Interviewer: A proline on a strand of the target, a PilZ domain-containing protein, sits amid the starting nanobody's side chains, with several arginines around it.

The target sequence is: MRNRELRGEARISVRQRGTLKAEIDWFPCLIQDMSGSGFLVLCSREVVVGQVLDFRCELFPGKRLECKIEVRHVSDAGVGTRIVEIDQRGADLCQLYLQEQYSERLNRSG

The starting nanobody is: EVQLVESGGGVVQPGGSLRLSCAASGSFTSNNVMAWYRQAPGKQRELVALIFSDGPSDSADSVKGRFTISRVNAKDTVYLQMNSLRPEDTALYYCYMNDLGGEEIPDYWGQGTLVTVSS

In silico complex, binder last:
Amino acid sequence: MRNRELRGEARISVRQRGTLKAEIDWFPCLIQDMSGSGFLVLCSREVVVGQVLDFRCELFPGKRLECKIEVRHVSDAGVGTRIVEIDQRGADLCQLYLQEQYSERLNRSG
Amino acid sequence: EVQLVESGGGVVQPGGSLRLSCAASGSFTSNNVMAWYRQAPGKQRELVALIFSDGPSDSADSVKGRFTISRVNAKDTVYLQMNSLRPEDTALYYCYMNDLGGEEIPDYWGQGTLVTVSS
């Protein structure tokens, strides 16, 4: 019960660049927000709800996240996605990145 | 508005080399990606390589080790050095830009430059 209340996911505004792949077509995207479970992305290609895409992003210099994401919604604010396949290395990179982003925001407000 | 002008296409024998260039002009931000795509007859257009304005790059597996993308930001120009060319590299090669610096991320395409690899 308390764990359910603490399981809410904070989204962090970021301006990271990535790439998406649908079959053989790779194309750039901009990551607007992220959380532990997904990304809000902006891209010039049309995508549809339910589509699964390969996703790549260099979260730290020389350290690339790779995972699969599913399109959950498409709007003029962007493409909302959830992570559907990620290995432990990728999950650890995401968690580290999010923790560093939280720390940066708290330090700037201090 | 952005214009992309490709050059460097032509006819070359297998094993040969070509260098493609694309000059961008117009109004775009310093936060952008430039790329080369190609389309062979009867096939879907595919990414060949891309490069972000701050240097990170990537390329299709089919061209890794043979093609190198680079850019010179002071000239707003992207290059594709194509070595060890094969007949399957024959295609119309398009320059592409995606401007990532604003709220909209517009993309732009060149008209293409033809590369033919034949004996």
């Amino acid at each position: 019960m308390r764990n359910r209340e603490l399981r809410g996911e904070a989204r962090i505004s970021v301006r990271q660049r990535g790439t998406l792949k649908a079959e053989i077509d790779w194309f750039p995207c901009l990551i607007q927000d992220m959380s532990g479970s997904g990304f809000l992305v902006l891209c010039s290609r049309e995508v549809v709800v339910g589509q699964v895409l390969d996703f790549r992003c260099e979260l730290f210099p020389g350290k690339r996240l790779e995972c699969k994401i599913e399109v959950r919604h498409v709007s003029d604010a962007g493409v909302g996605t959830r992570i559907v396949e990620i290995d432990q290395r990728g999950a650890d990179l995401c968690q580290l990145y999010l923790q560093e982003q939280y720390s940066e925001r708290l330090n700037r407000s201090g | 508005e952005v214009q992309l002008v490709e050059s460097g296409g032509g006819v070359v024998q297998p094993g040969g080399s070509l260098r493609l260039s694309c000059a961008a002009s117009g109004s775009f931000t310093s936060n952008n990606v430039m790329a080369w795509y190609r389309q062979a007859p009867g096939k879907q257009r595919e990414l060949v390589a891309l490069i972000f304005s701050d240097g990170p790059s990537d390329s299709a597996d089919s061209v890794k080790g043979r093609f190198t993308i680079s850019r010179v930001n002071a000239k707003d120009t992207v290059y594709l050095q194509m070595n060890s060319l094969r007949p399957e590299d024959t295609a119309l090669y398009y320059c592409y830009m995606n401007d990532l610096g604003g709220e909209e991320i517009p993309d732009y395409w060149g008209q293409g430059t033809l590369v033919t690899v034949s004996s």

How should we read what follows?

Designer: All structures and outcomes here are computed, and none is measured. Numbering runs sequentially along each chain, without an antibody scheme. Each candidate is made from the best design so far and compared with it.

Interviewer: What happens with Y to N at position 96 and N to D at position 98, in the binder's CDR3 loop?

Designer: Predicted binding is much weaker. Both original residues rest against target P28, and Y96 hydrogen-bonds to target S44. The candidate has no reliable placement. Losing a ring and adding charge may suit that nonpolar proline poorly, but the two effects cannot be separated.

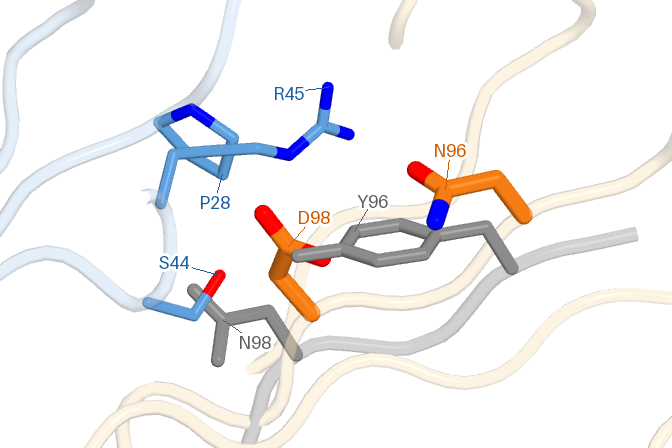
Y to N at position 96 and N to D at position 98, with old side chains gray, new ones orange, and target P28, S44 and R45 blue. Throughout, dashed lines are the polar contacts of just the one model drawn; the discussion ignores those that don't recur across predictions.

Interviewer: And F to Y at position 52 in CDR2, with L to F at position 100 in CDR3?

Designer: A large predicted loss. Binder F52 lies against target R17, while L100 only grazes target R17 and L30. The added hydroxyl or the bulkier ring might fit badly, but no dependable complex emerges to show which.

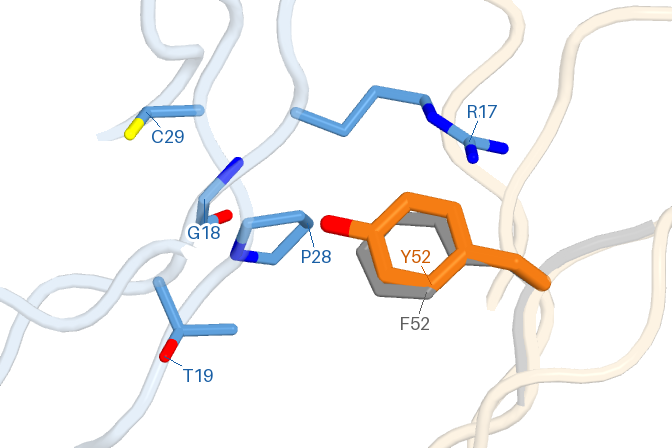
F to Y at position 52, overlaid on the earlier pose, with target R17, G18, T19, P28 and C29.

Interviewer: What about F to N at position 52 with Y to F at position 96?

Designer: Predicted binding is far weaker. The binder gives up the ring against target R17 and the hydroxyl that can bond to target S44. Either could matter, and the new contacts are uncertain.

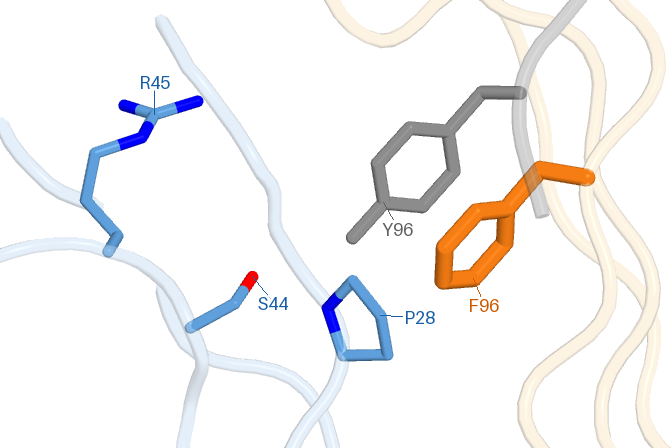
Y to F at position 96, beside target P28, S44 and R45.

Interviewer: How does D to Y at position 54 in CDR2 fare with D to H at position 107 in CDR3?

Designer: Predicted binding is about unchanged. Salt bridges to target R17 and R45 disappear, and the binder sits differently. Its Y54 leans on and hydrogen-bonds to R17, perhaps compensating, while H107 loses the contact with target S44 and just brushes target Q32. Neither replacement is kept.

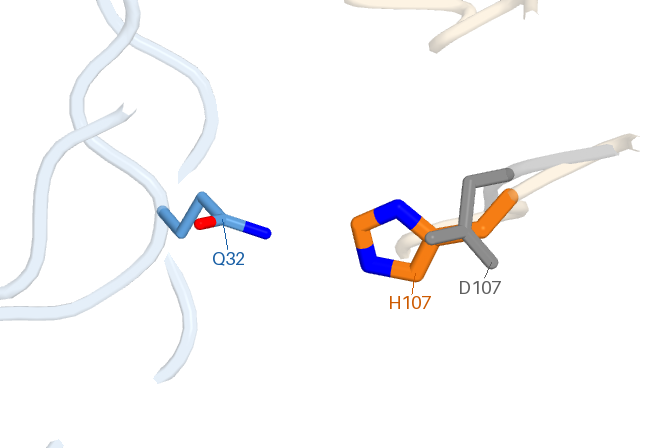
D to H at position 107 near target Q32, with the old binder overlaid on the new pose.

Interviewer: What does I to L at position 105, in CDR3, do?

Designer: It weakens predicted binding. Binder I105 fits against target L42 and C43, whereas the leucine candidate finds no convincing orientation. Both side chains are hydrophobic, so their different branching may matter.

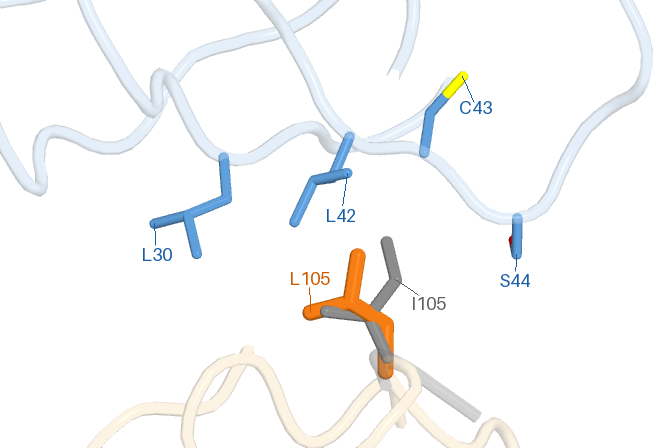
I to L at position 105, with target L30, L42, C43 and S44.

Interviewer: And P to S at position 56, in CDR2?

Designer: The predicted loss is large, with no settled placement. Binder P56 hardly reaches target E58, so contacts do not explain it. Proline restricts the backbone and may hold this loop in shape.

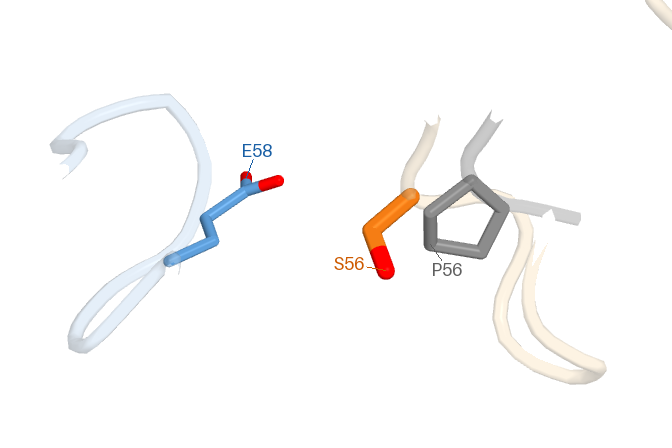
P to S at position 56, near target E58.

Interviewer: What follows from F to D at position 52?

Designer: Much weaker predicted binding. Aspartate could in principle pair with target R17, but no credible complex forms. This single replacement suggests that the broad aromatic surface against the arginine is worth more here than an opposite charge.

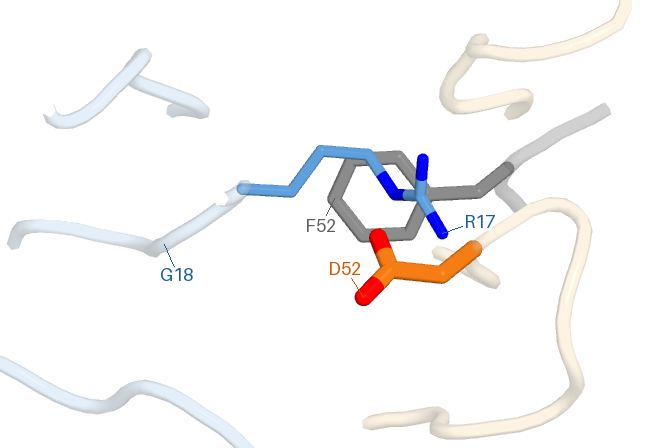
F to D at position 52, with target R17 and G18.

Interviewer: How about Y to E at position 96?

Designer: That brings a large predicted loss. Tyrosine both covers target P28 and bonds to target S44, while the glutamate candidate cannot be placed reliably. A flexible, charged side chain is probably a poor substitute for a ring beside proline.

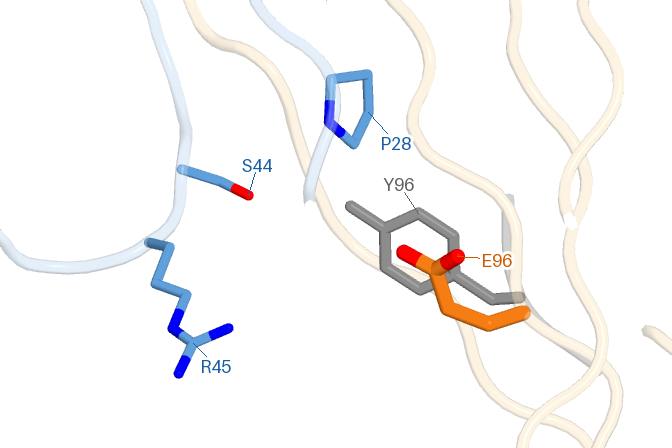
Y to E at position 96, with target P28, S44 and R45.

Interviewer: What about N to E at position 98 with I to A at position 105?

Designer: Predicted binding stays level, in a different pose. These positions leave target P28, L42 and C43 for target R15, where binder E98 makes a salt bridge and A105 a backbone hydrogen bond. The new contacts may offset those lost. The starting design remains the best design so far.

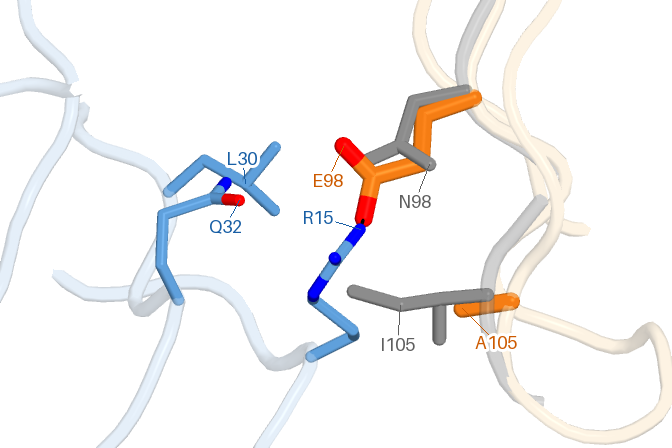
N to E at position 98 and I to A at position 105, with target R15, L30 and Q32 and the old binder overlaid on the new pose.

Interviewer: And N to D at position 31, in CDR1?

Designer: Predicted binding is stronger. The asparagine scarcely meets target R17, but aspartate forms a salt bridge with it. Adding negative charge with almost no change in size probably explains the gain. This becomes the best design so far, carrying D31 forward.

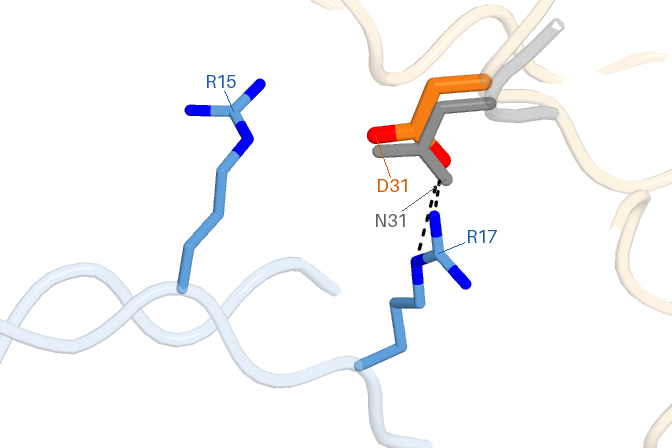
N to D at position 31, with target R15 and R17.

Interviewer: What comes of F to W at position 52 and N to W at position 98?

Designer: No appreciable change in predicted binding. Binder W52 touches target R17, P28 and C29, and W98 extends beyond P28 to target C29, L42, C43 and S44. However, binder I105 loses L42 and C43, and L100 loses its backbone hydrogen bond to target R15. It looks like an even trade, and the pair is not kept.

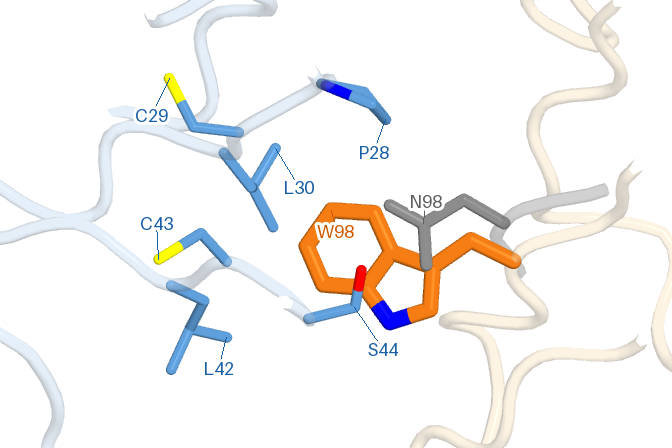
N to W at position 98, among target P28, C29, L30, L42, C43 and S44.

Interviewer: How does D to W at position 54 fare?

Designer: Predicted binding is far weaker. The salt bridge to target R17 goes, and no trustworthy arrangement remains. Tyrosine here is tolerated in an earlier pair, so tryptophan's bulk may matter as well as the lost charge.

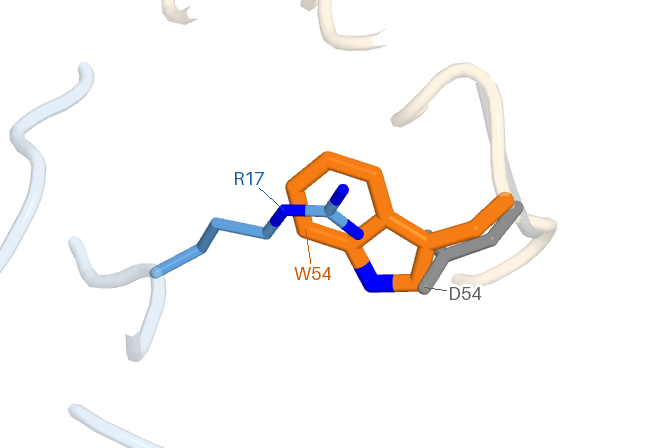
D to W at position 54, overlaid on the earlier pose beside target R17.

Interviewer: And L to T at position 100 with G to R at position 101, in CDR3?

Designer: Predicted binding holds steady, though the binder sits differently. Its L100 lies along target R17 and bonds through the backbone to target R15, whereas T100 simply rests against R15. Binder G101 skims R15, and R101 finds no lasting partner. Neither replacement is retained.

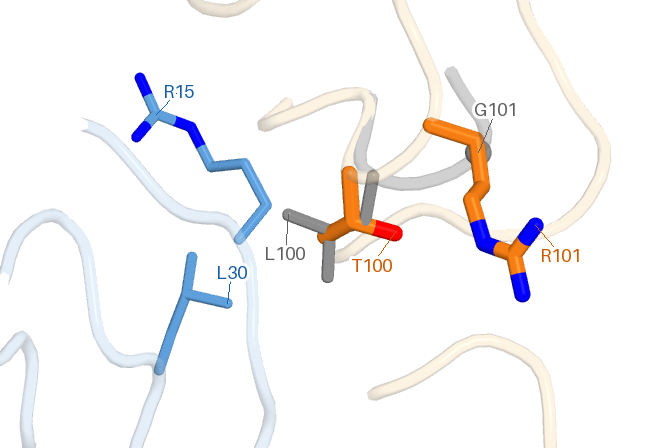
L to T at position 100 and G to R at position 101, with target R15 and L30 and the old binder overlaid on the new pose.

Interviewer: What does D to P at position 31 do?

Designer: It causes a large predicted loss. Proline makes no stable contact in place of the salt bridge to target R17. The binder shifts, its L100 gaining target L30 but losing the bond to target R15, and packing against target C43 and S44 is reduced. This suggests D31 helps position the wider interface, though proline may also distort CDR1.

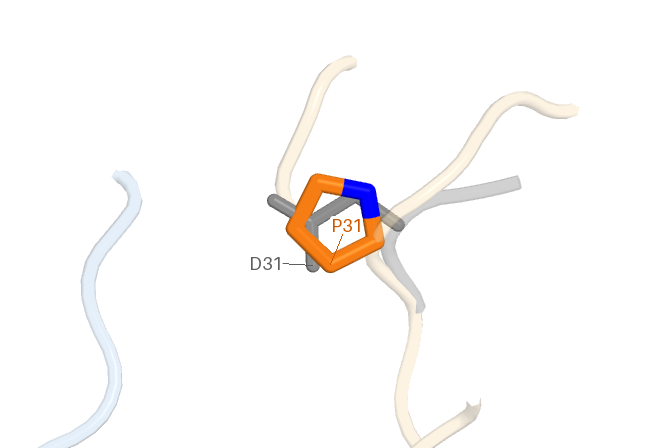
D to P at position 31, with the old binder overlaid on the new pose and no target residue near enough to draw.

Interviewer: What about D to S at position 31 with L to R at position 50, in CDR2?

Designer: Predicted binding is much weaker, and the placement is uncertain. Serine removes the charge paired with target R17. Binder L50 lightly touches target T19, and arginine there brings positive charge toward an arginine-rich surface. Both may contribute.

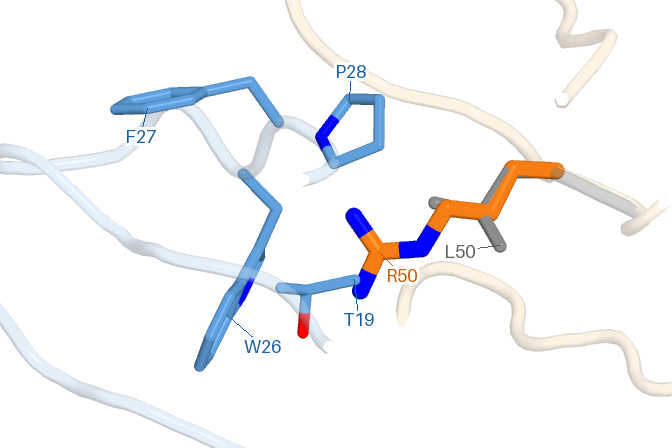
L to R at position 50, overlaid on the earlier pose, with target T19, W26, F27 and P28.

Interviewer: And V to Y at position 33 in CDR1, with D to E at position 58 in CDR2?

Designer: A large predicted loss, without a dependable pose. Binder V33 meets target P28, and D58 bridges to target R56 and R64. Tyrosine might crowd the proline, or the longer glutamate might misalign those salt bridges.

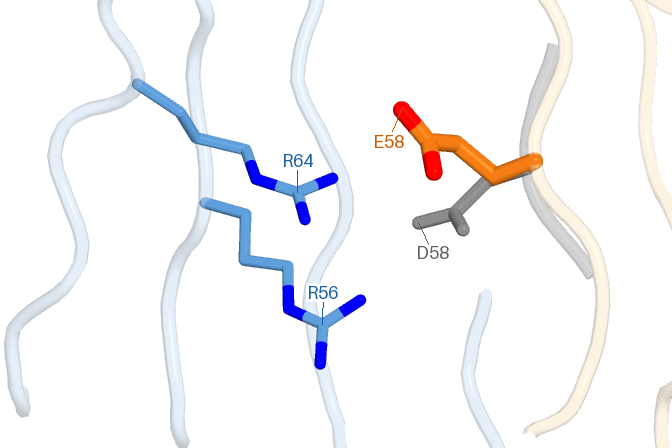
D to E at position 58, overlaid on the earlier pose, with target R56 and R64.

Interviewer: What happens with L to Q at position 100?

Designer: Predicted binding weakens. Leucine's contact with target R17 and backbone bond to target R15 give way, in another pose, to glancing contacts with target R15, Q16, R17 and L30. Leucine may fit better along the arginine's nonpolar stem.

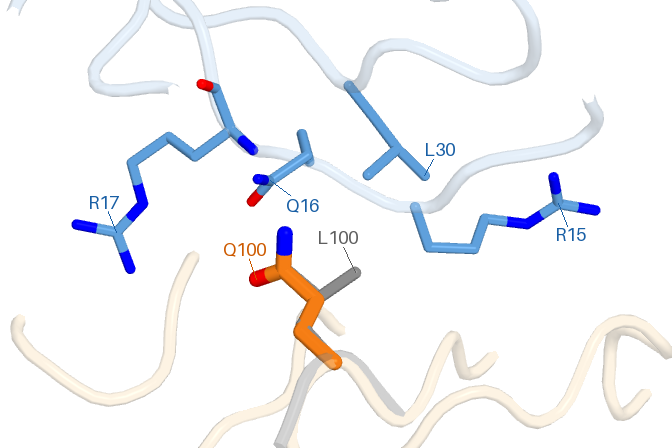
L to Q at position 100, with target R15, Q16, R17 and L30 and the old binder overlaid on the new pose.

Interviewer: How about V to A at position 33 with E to T at position 103, in CDR3?

Designer: The predicted gain is large. Binder A33 still meets target P28, and T103, like the glutamate, only grazes target L42. Binder L50 now reaches P28, perhaps because alanine leaves room, although binder K64 comes near the similarly charged target R56. These contacts do not fully explain the gain, and neither replacement can take sole credit. Both join D31 in the best design so far.

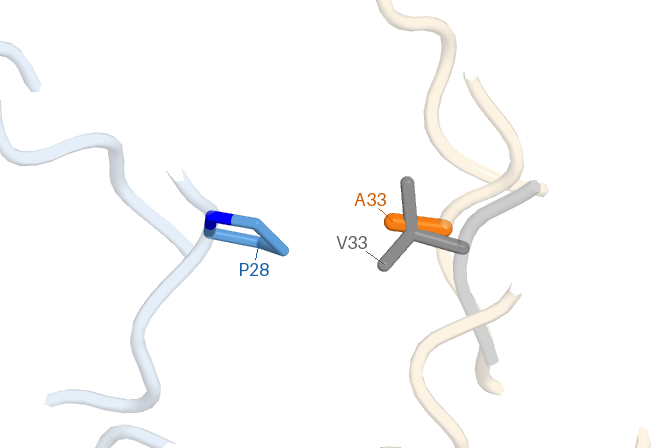
V to A at position 33, beside target P28.

Interviewer: On that background, what do F to W at position 52 and N to W at position 98 do?

Designer: Predicted binding is weaker. Binder W98 again spreads from target P28 to C29, L42, C43 and S44, but W52 keeps only target R17 and P28, losing G18 and T19. Binder D31 gains a salt bridge to target R15 and binder Q44 meets target I24, while binder K64 approaches the positive target R64. Binder L50, L100 and G102 lose contacts with target T19, R17 and R15, respectively. A previously neutral pair can thus be costly in another setting, and it is not kept.

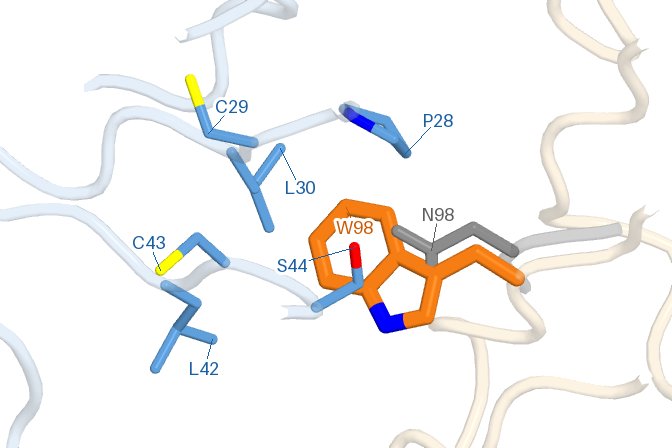
N to W at position 98, with target P28, C29, L30, L42, C43 and S44.

Interviewer: Which design is best overall?

Designer: The one with N to D at position 31, V to A at position 33 and E to T at position 103. Its predicted binding is much stronger than the starting design's, with moderate confidence in the modelled interface.

Its sequence is: EVQLVESGGGVVQPGGSLRLSCAASGSFTSDNAMAWYRQAPGKQRELVALIFSDGPSDSADSVKGRFTISRVNAKDTVYLQMNSLRPEDTALYYCYMNDLGGTEIPDYWGQGTLVTVSS

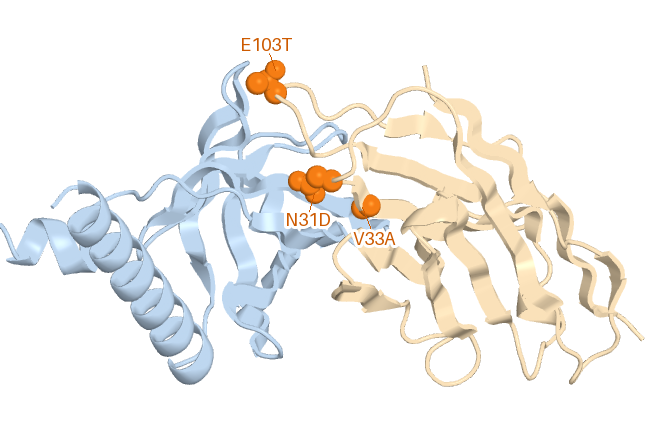
The whole final complex, with the target pale blue, the binder pale orange and side chains that differ from the start as orange spheres.

Interviewer: What does this target want from a binder?

Designer: The predictions favor well-placed acids facing its arginines: binder D31 and D54 at target R17, D58 at target R56 and R64, and D107 at target R45. Around target P28 they favor uncharged side chains, with aromatic F52 and Y96 alongside L50, N98 and a small A33, the last supported only together with T103.

Hydrophobic L100 and I105 cover target R17 and the target's L42 and C43 patch. The binder's framework residues Y37 and L47 meet target W26, though no candidate varies them.

The predictions argue against trading the rings at binder positions 52 and 96 for acids, removing the charge at 31, or assuming that P56 and I105 tolerate modest replacements. Larger aromatics bring no predicted gain in these candidates, even where they add contacts.